Q: The target is a DUF1275 domain-containing protein from leotiomyceta: MRDESHLRNILLPHKCHLMASRLSHLGDAISLLIAGLYTVAGQAHFTDRLTPDLASNIETMTQNTYVAFGGLGMNYAPFKQFLGAFDLGAAILLWRRPTRRAGLLTAVIGFGGGLYGQISTGKDITQVAAFLGLALVGLLCSR

The starting nanobody, numbered sequentially, is: EVQLVESGGGLVQAGGSLRLSCVASGILPDDSFLAWYRQPPGNERDWVATIKETIINYADSVKGRFTVSRDNAKNTLYLQMNSLEPEDTATYYCWDPDRHIWGQGTLVTVSS

Folding the sequences together gives this model.
């Protein structure tokens, strides 16, 4: 019968209200940051005209992911297109307020896959682990 | 129908160098995605390197010691292995995942 979120609002309304507002702003800021990252990374799967150095790095990461997951049974070109579409889709979800939680969850899946890809190919995990942590914080803040 | 044939394997002392070749028996597109793998005795195949056009990616265990190149005129993929260690002992394979073909492998033995 009793909703725990309702009880929480009754018991600590003043300071919990301020904390919830600051966490919501943090979650929005994280979501927009990740949306920007996924937009730029997503387009780099399809073209090297706008960000040629990034497109080269994305190609290296795509090769790692392909090796780690066996391309999910796809040939290389369709697999690369799939990753690009995944990134742009996540960016759209993160950009729109009604879908931000879904976008953050999608980003957790994407960064988690990237982490596995780096571990499986013996690559440095620092950056992808940091972004995974950031996405998890964003997801927690958006509750 | 394309077939891949590896060659250049052999016995070499630690610290030495060896160059492997993978010759395709058909026409491969210049932008083909190709890979080198190796299988140490009694172990599973390990990834070594991938190449797509000019972008080459190496496993960290071989980075700085191994170099991949390709000669599209000869339909040949190369693996230059320098500063060889006994841990590099394995059968080396080239792989074309888009055509679902592996080469037969060439054995590299690095003695200490």
């Amino acid at each position: 019968m009793r909703d725990e979120s309702h009880l929480r609002n009754i018991l600590l309304p003043h300071k919990c209200h301020l904390m919830a507002s600051r966490l919501s702003h943090l979650g929005d800021a994280i979501s927009l940051l990740i949306a920007g990252l996924y937009t730029v990374a997503g387009q780099a799967h399809f073209t090297d005209r706008l960000t040629p150095d990034l497109a080269s790095n994305i190609e290296t990461m795509t090769q790692n992911t392909y090796v780690a997951f066996g391309g999910l049974g796809m040939n290389y070109a369709p697999f690369k297109q799939f990753l690009g579409a995944f990134d742009l889709g996540a960016a759209i979800l993160l950009w729109r307020r009604p879908t931000r939680r879904a976008g953050l969850l999608t980003a957790v899946i994407g960064f988690g896959g990237g982490l596995y890809g780096q571990i499986s190919t013996g690559k440095d995990i620092t950056q992808v682990a940091a972004f995974l942590g950031l996405a998890l914080v964003g997801l927690l803040c958006s509750r | 129908e394309v077939q891949l044939v590896e060659s250049g394997g052999g016995l070499v002392q630690a610290g030495g160098s060896l160059r492997l070749s993978c010759v395709a028996s058909g026409i491969l597109p210049d932008d083909s995605f190709l890979a080198w793998y190796r299988q140490p005795p009694g172990n599973e195949r390990d990834w070594v390197a991938t190449i797509k056009e000019t972008i080459i990616n190496y496993a960290d265990s071989v980075k700085g010691r191994f170099t991949v190149s390709r000669d599209n005129a000869k339909n040949t993929l190369y693996l230059q292995m320098n500063s060889l260690e006994p841990e590099d002992t394995a059968t080396y394979y080239c792989w074309d995942p888009d055509r679902h073909i592996w080469g037969q492998g060439t054995l590299v033995t690095v003695s200490s």

A: All structures and outcomes here are computed, not measured.

Q: The binder's Asn57 in CDR2 hydrogen-bonds to target Asn64, Lys123 and the Thr60 backbone. Its Asp98 in CDR3 touches target Asn75 and hydrogen-bonds to the Tyr76 backbone. What is the net effect of Asn57→Gln with Asp98→Ala?

A: A large predicted loss in binding, with no reliable pose. Glutamine may overreach and alanine loses the carboxylate, but their effects cannot be separated.

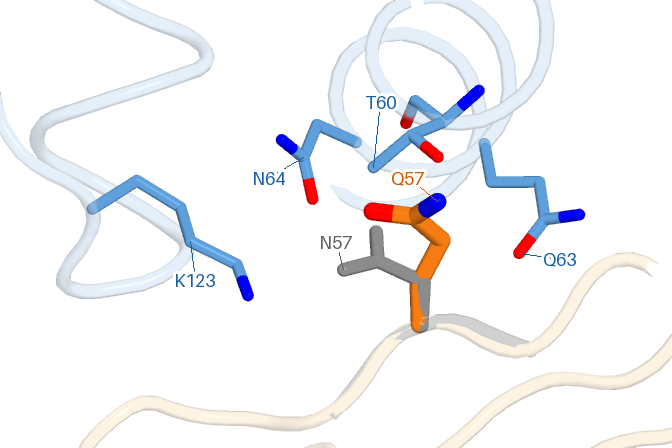
Asn57→Gln overlaid on the earlier pose near target Thr60, Gln63, Asn64 and Lys123, with the old side chain gray, the new orange and the target blue. Here and below, any dashes link polar atoms that lie close in one sampled model; some don't hold up in repeat predictions, and the text doesn't count them.

Q: Does Asp98→Leu alone, at that contact with the target's Tyr76 backbone, retain, exceed or fall short of the starting binding?

A: It is predicted to fall far short, with no dependable placement. Leucine is similar in size but cannot accept a hydrogen bond, which probably matters here.

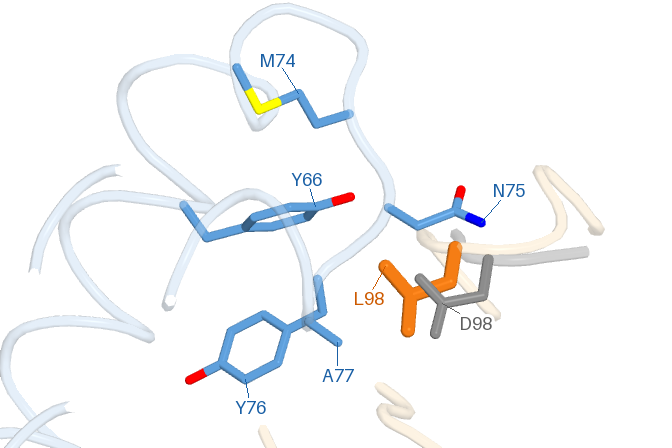
Asp98→Leu overlaid on the earlier pose near target Asn75 and Tyr76.

Q: Asn57→Gly replaces that hydrogen-bonding asparagine, while His100→Pro changes a CDR3 residue grazing target Asn75. The consequence?

A: Decline, predicted to be steep. The pose becomes uncertain. Glycine removes the amide and proline constrains the loop, so either could be responsible.

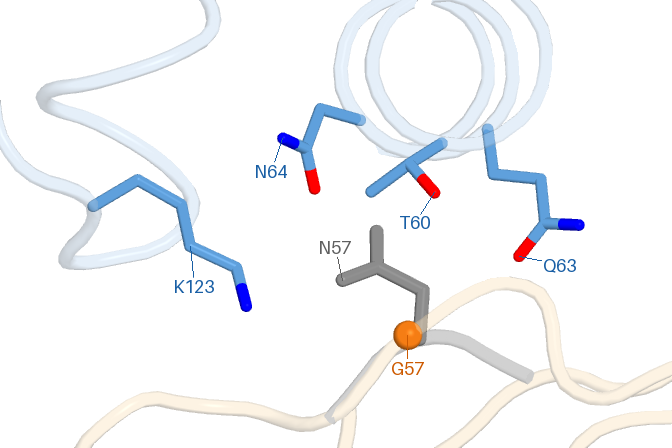
Asn57→Gly overlaid on the earlier pose near target Thr60, Gln63 and Asn64.

Q: Ile55 in CDR2 rests against target Ser56 and Glu59, and its backbone hydrogen-bonds to Gln63. Would binding be better or worse after Ile55→Tyr?

A: Much worse, according to the model, which cannot settle on a pose. The ring may fit poorly against this helix.

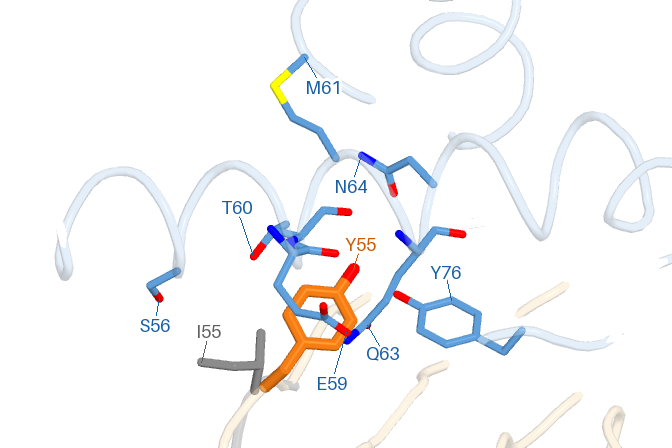
Ile55→Tyr overlaid on the earlier pose near target Ser56, Glu59 and Gln63.

Q: Is Ile55→Thr, a smaller residue against the same helix, predicted to bind more strongly?

A: No, far more weakly, without a credible pose. Threonine keeps the branching, so isoleucine's particular shape and nonpolar surface seem important.

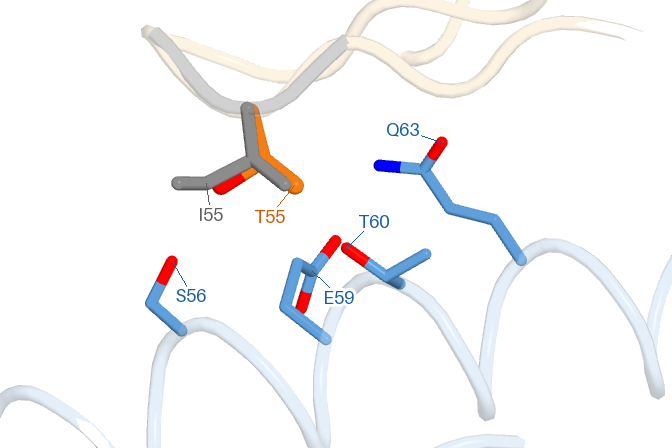
Ile55→Thr overlaid on the earlier pose near target Ser56, Glu59 and Gln63.

Q: Phe33 in CDR1 lies against target Gln63, Tyr66 and Tyr76. Does Phe33→Ile, with Asp98→Ile beside target Asn75, cost anything?

A: Yes, much of the predicted binding, and no firm pose emerges. Losing either the aromatic ring or the carboxylate could explain it.

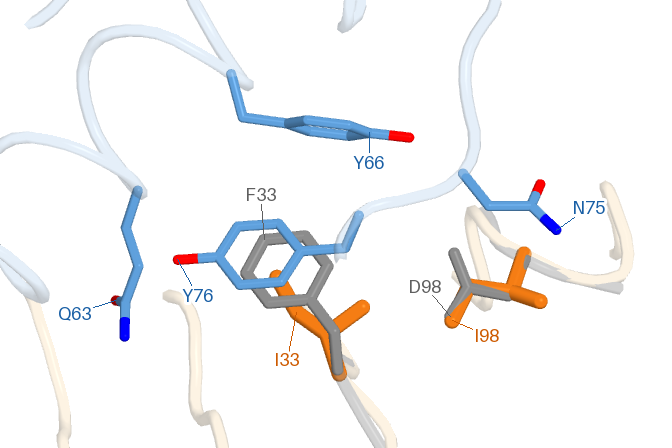
Phe33→Ile and Asp98→Ile overlaid on the earlier pose near target Gln63, Tyr66, Asn75 and Tyr76.

Q: What is the net effect of Asn57→Tyr, where the amide meets target Thr60, Gln63, Asn64 and Lys123?

A: A large computed loss, leaving the placement unresolved. A bulky ring probably cannot reproduce the amide's short-range hydrogen bonds.

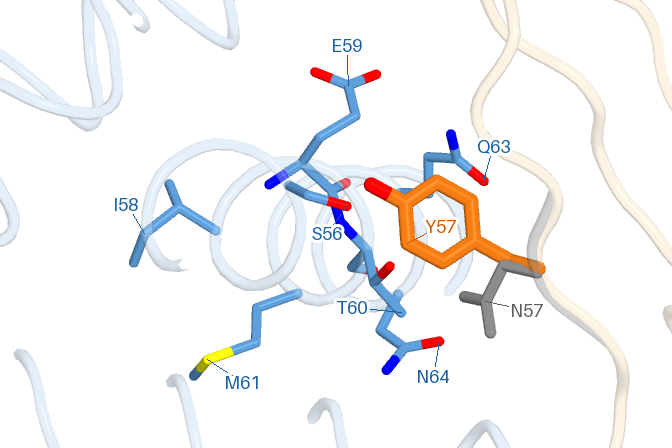
Asn57→Tyr overlaid on the earlier pose near target Thr60, Gln63 and Asn64.

Q: Tyr58 in CDR2 hydrogen-bonds through its backbone to target Lys123. How does Tyr58→Leu compare with the starting design?

A: It exceeds it in predicted binding and becomes the template, the design that further substitutions build on. The backbone bond persists, so the ring seems dispensable, but the contacts do not explain the gain.

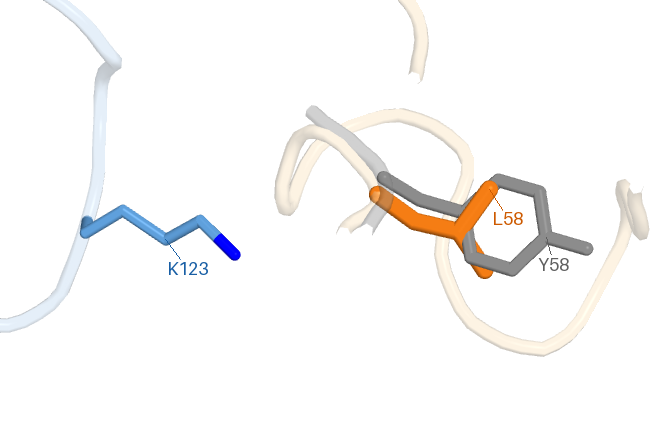
Tyr58→Leu near target Lys123.

Q: Thr50 in CDR2 touches and hydrogen-bonds to target Gln63. What follows from Thr50→Tyr?

A: Decline, a large one in the prediction, with no trustworthy pose. With its present neighbors, tyrosine may be unable to compensate for the threonine's hydrogen bond.

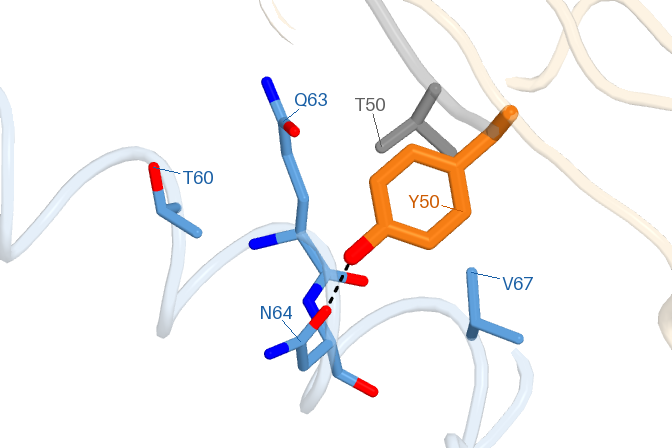
Thr50→Tyr near target Gln63, Asn64 and Val67.

Q: On the Leu58 template, would Ile55→Tyr, beside target Ser56 and Glu59, bind better or worse?

A: Far worse, the model suggests, again without a settled pose. Leu58 apparently does nothing to accommodate the ring.

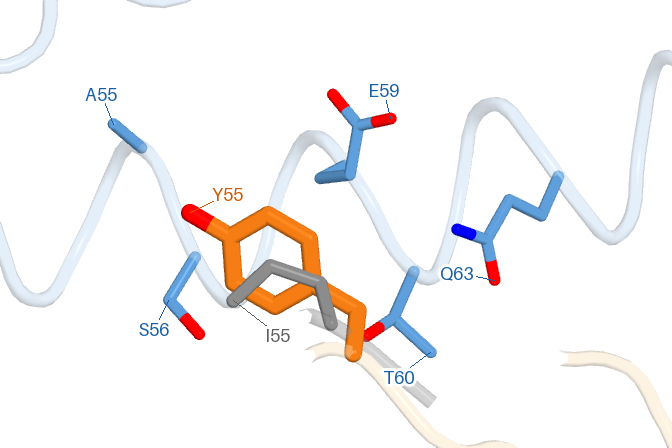
Ile55→Tyr near target Ser56, Glu59 and Gln63.

Q: Phe33→Asn replaces the ring beside target Tyr66 and Tyr76, and Ile55→Thr alters the contact with target Ser56 and Glu59. Is stronger binding predicted?

A: No, much weaker, with an uncertain pose. Both remove nonpolar surface, but Ile55→Thr was already damaging alone, so this says little about Phe33.

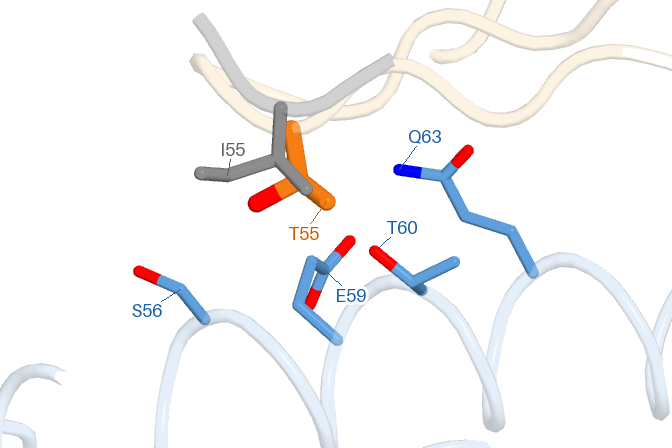
Ile55→Thr overlaid on the earlier pose near target Ser56, Glu59 and Gln63.

Q: Ile56 in CDR2 only brushes target Thr60 and Gln63. Does Ile56→Ser cost anything?

A: No, predicted binding improves, and this variant becomes the template. Serine is just as peripheral, but neighboring Asn57 gains a hydrogen bond to target Asn64, one also seen in the starting design. A smaller polar residue may help the loop settle.

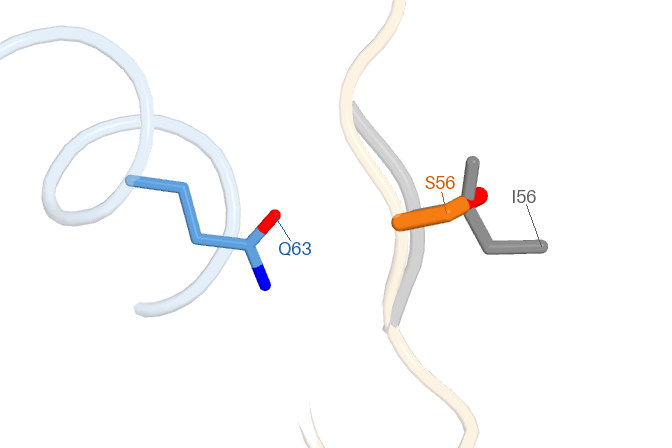
Ile56→Ser near target Gln63.

Q: Leu28 in CDR1 makes no lasting contact with the target. What is the net effect of Leu28→Ile?

A: A predicted loss, so Leu28 stays. Isoleucine makes no steady contact either, leaving the interface with no explanation to offer.

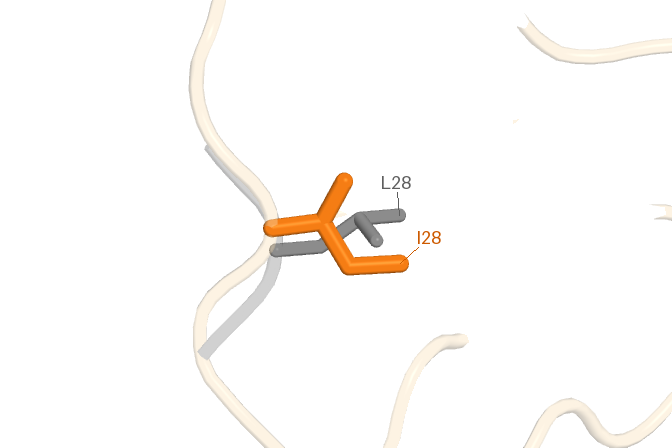
Leu28→Ile, with no target residue close enough to draw.

Q: Thr50 hydrogen-bonds to target Gln63, and Lys52 in CDR2 lies against target Glu59 and Tyr76. Does Thr50→Tyr with Lys52→His retain, exceed or fall short of the template's binding?

A: It is predicted to exceed it, and both substitutions carry forward. Tyr50 trades the hydrogen bond for packing against target Gln63 and Val67. His52 keeps the lysine's contacts and adds a hydrogen bond to Glu59. The binder's Phe33 now reaches target Val67, while Trp47 leaves that valine and hydrogen-bonds to the target's Thr121 backbone. Asn57 loses some contact with target Gln63.

Since Thr50→Tyr alone fared badly, the tyrosine probably depends on its surroundings. His52 may accommodate it, but Ser56 is also new since then, so neither can take the credit.

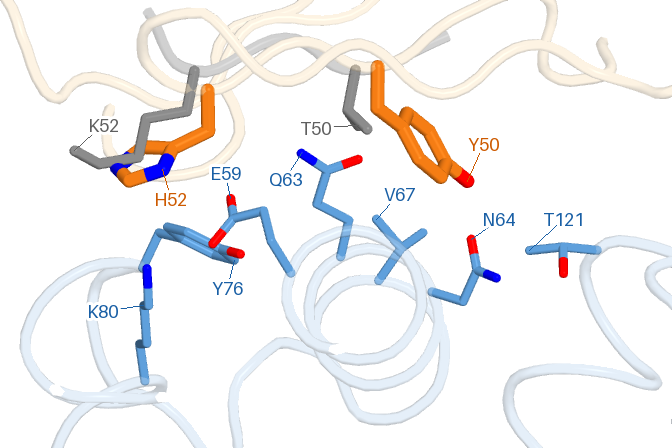
Thr50→Tyr and Lys52→His near target Glu59, Gln63, Val67 and Tyr76.

Q: Asn57 now hydrogen-bonds to target Gln63, Asn64 and the Thr60 backbone. What does Asn57→Tyr do on this template?

A: Decline, again predicted to be severe, with no convincing pose. The site still seems to need a compact amide.

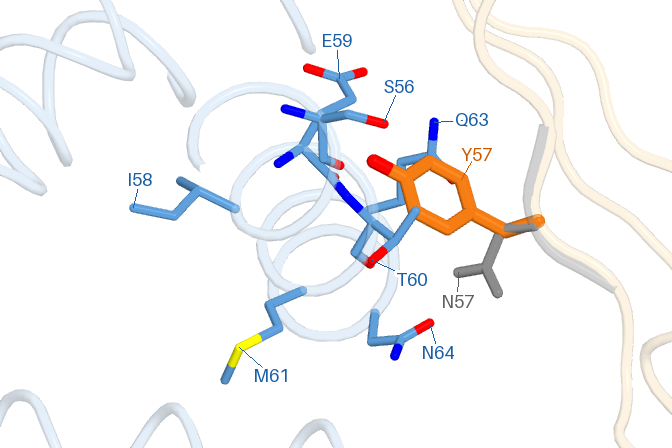
Asn57→Tyr overlaid on the earlier pose near target Thr60, Gln63 and Asn64.

Q: Would Asn57→Ser, a small polar residue among those same partners, bind better or worse?

A: Much worse, by prediction. Serine hydrogen-bonds only to target Gln63, and Trp47 loses its bond to target Thr121. A short hydroxyl side chain probably cannot bridge the partners an amide can.

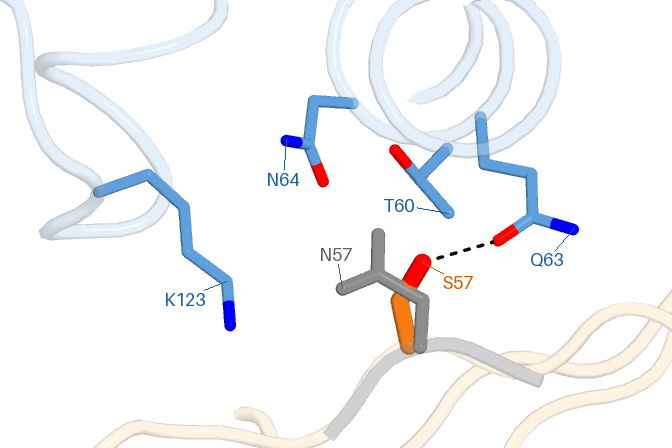
Asn57→Ser near target Thr60, Gln63 and Asn64.

Q: Ile55 still meets target Ser56, Glu59 and Gln63, while Asp98 hydrogen-bonds to target Tyr66 and the Tyr76 backbone. Is Ile55→Arg with Asp98→Pro predicted to bind more strongly?

A: No, far more weakly. Arg55 hydrogen-bonds to target Ser56 and Thr60, and Pro98 touches target Met74 and Asn75 but makes neither of the aspartate's bonds. Other contacts appear, yet Trp47, His52 and Asn57 lose their bonds to target Thr121, Glu59 and Thr60, respectively. The new contacts apparently cannot replace the old network, though neither substitution can be singled out.

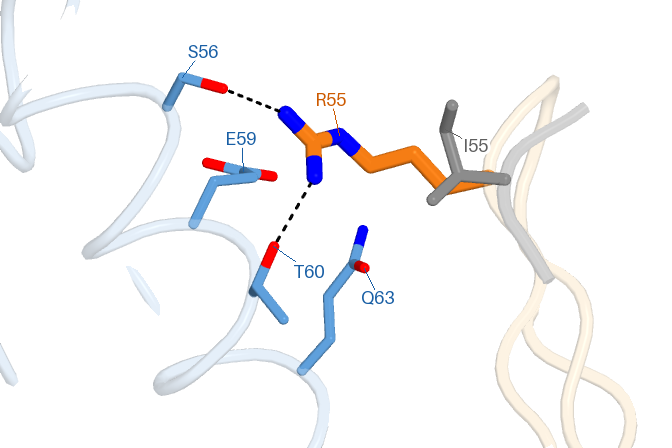
Ile55→Arg near target Ser56, Glu59, Thr60 and Gln63, with the old binder overlaid on the new pose.

Q: Ile51 in CDR2 hardly reaches target Gln63. Does Ile51→Ser cost anything?

A: Yes, the predicted loss is large. Serine has no steady target contact, the pose shifts, and the hydrogen bonds from Trp47 to target Thr121 and from the Ile55 backbone to target Gln63 disappear. Ile51 probably supports the loop from within.

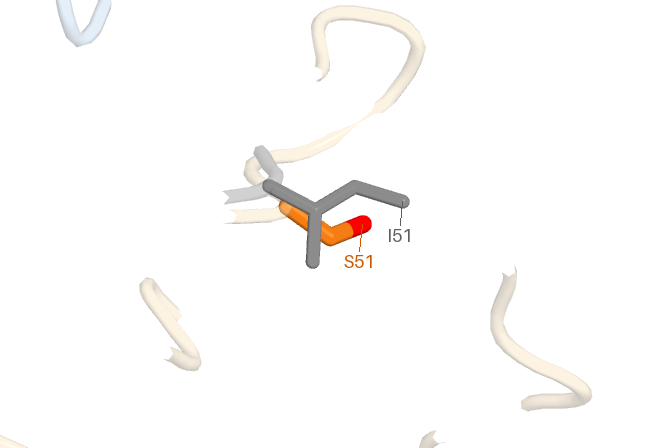
Ile51→Ser, with the old binder overlaid on the new pose and no target residue close enough to draw.

Q: Which design is best overall?

A: The template carrying Thr50→Tyr, Lys52→His, Ile56→Ser and Tyr58→Leu, which has a confidently modelled interface and is predicted to bind far better than the starting design.

Its sequence is: EVQLVESGGGLVQAGGSLRLSCVASGILPDDSFLAWYRQPPGNERDWVAYIHETISNLADSVKGRFTVSRDNAKNTLYLQMNSLEPEDTATYYCWDPDRHIWGQGTLVTVSS

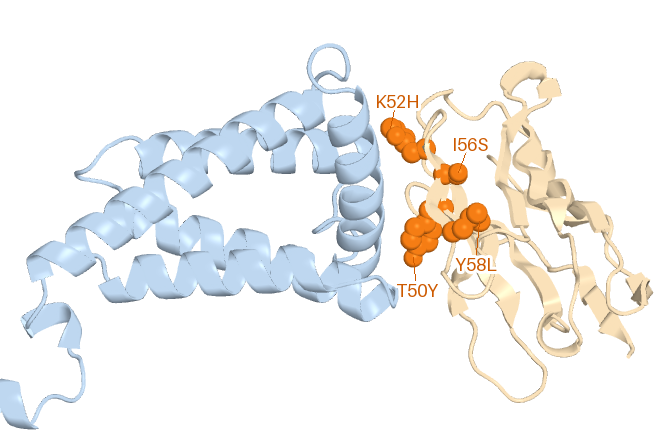
The final complex, with the target pale blue, the binder pale orange and the substituted side chains as orange spheres.

Q: What does this target want from a binder?

A: The predictions favor a CDR2 closely fitted to the target helix from Ser56 to Val67. That means a compact amide at binder position 57, isoleucine at 55, and Ile51 as likely support. Tyr50 and His52 are favored together, alongside a small polar residue at 56 and leucine at 58.

In CDR3, they favor aspartate at 98, hydrogen-bonding to target Tyr66 and the Tyr76 backbone. The binder's Phe33, Trp95 and Pro97 cover the patch around target Tyr66 and Val67, Trp47 meets target Thr121, and Asp60 forms a salt bridge with target Lys123, though none of these was varied alone.

They argue against resizing positions 55 or 57, placing a nonpolar residue at 98, adding Tyr50 in isolation, or assuming that residues with little target contact, such as Leu28 and Ile51, are free to change.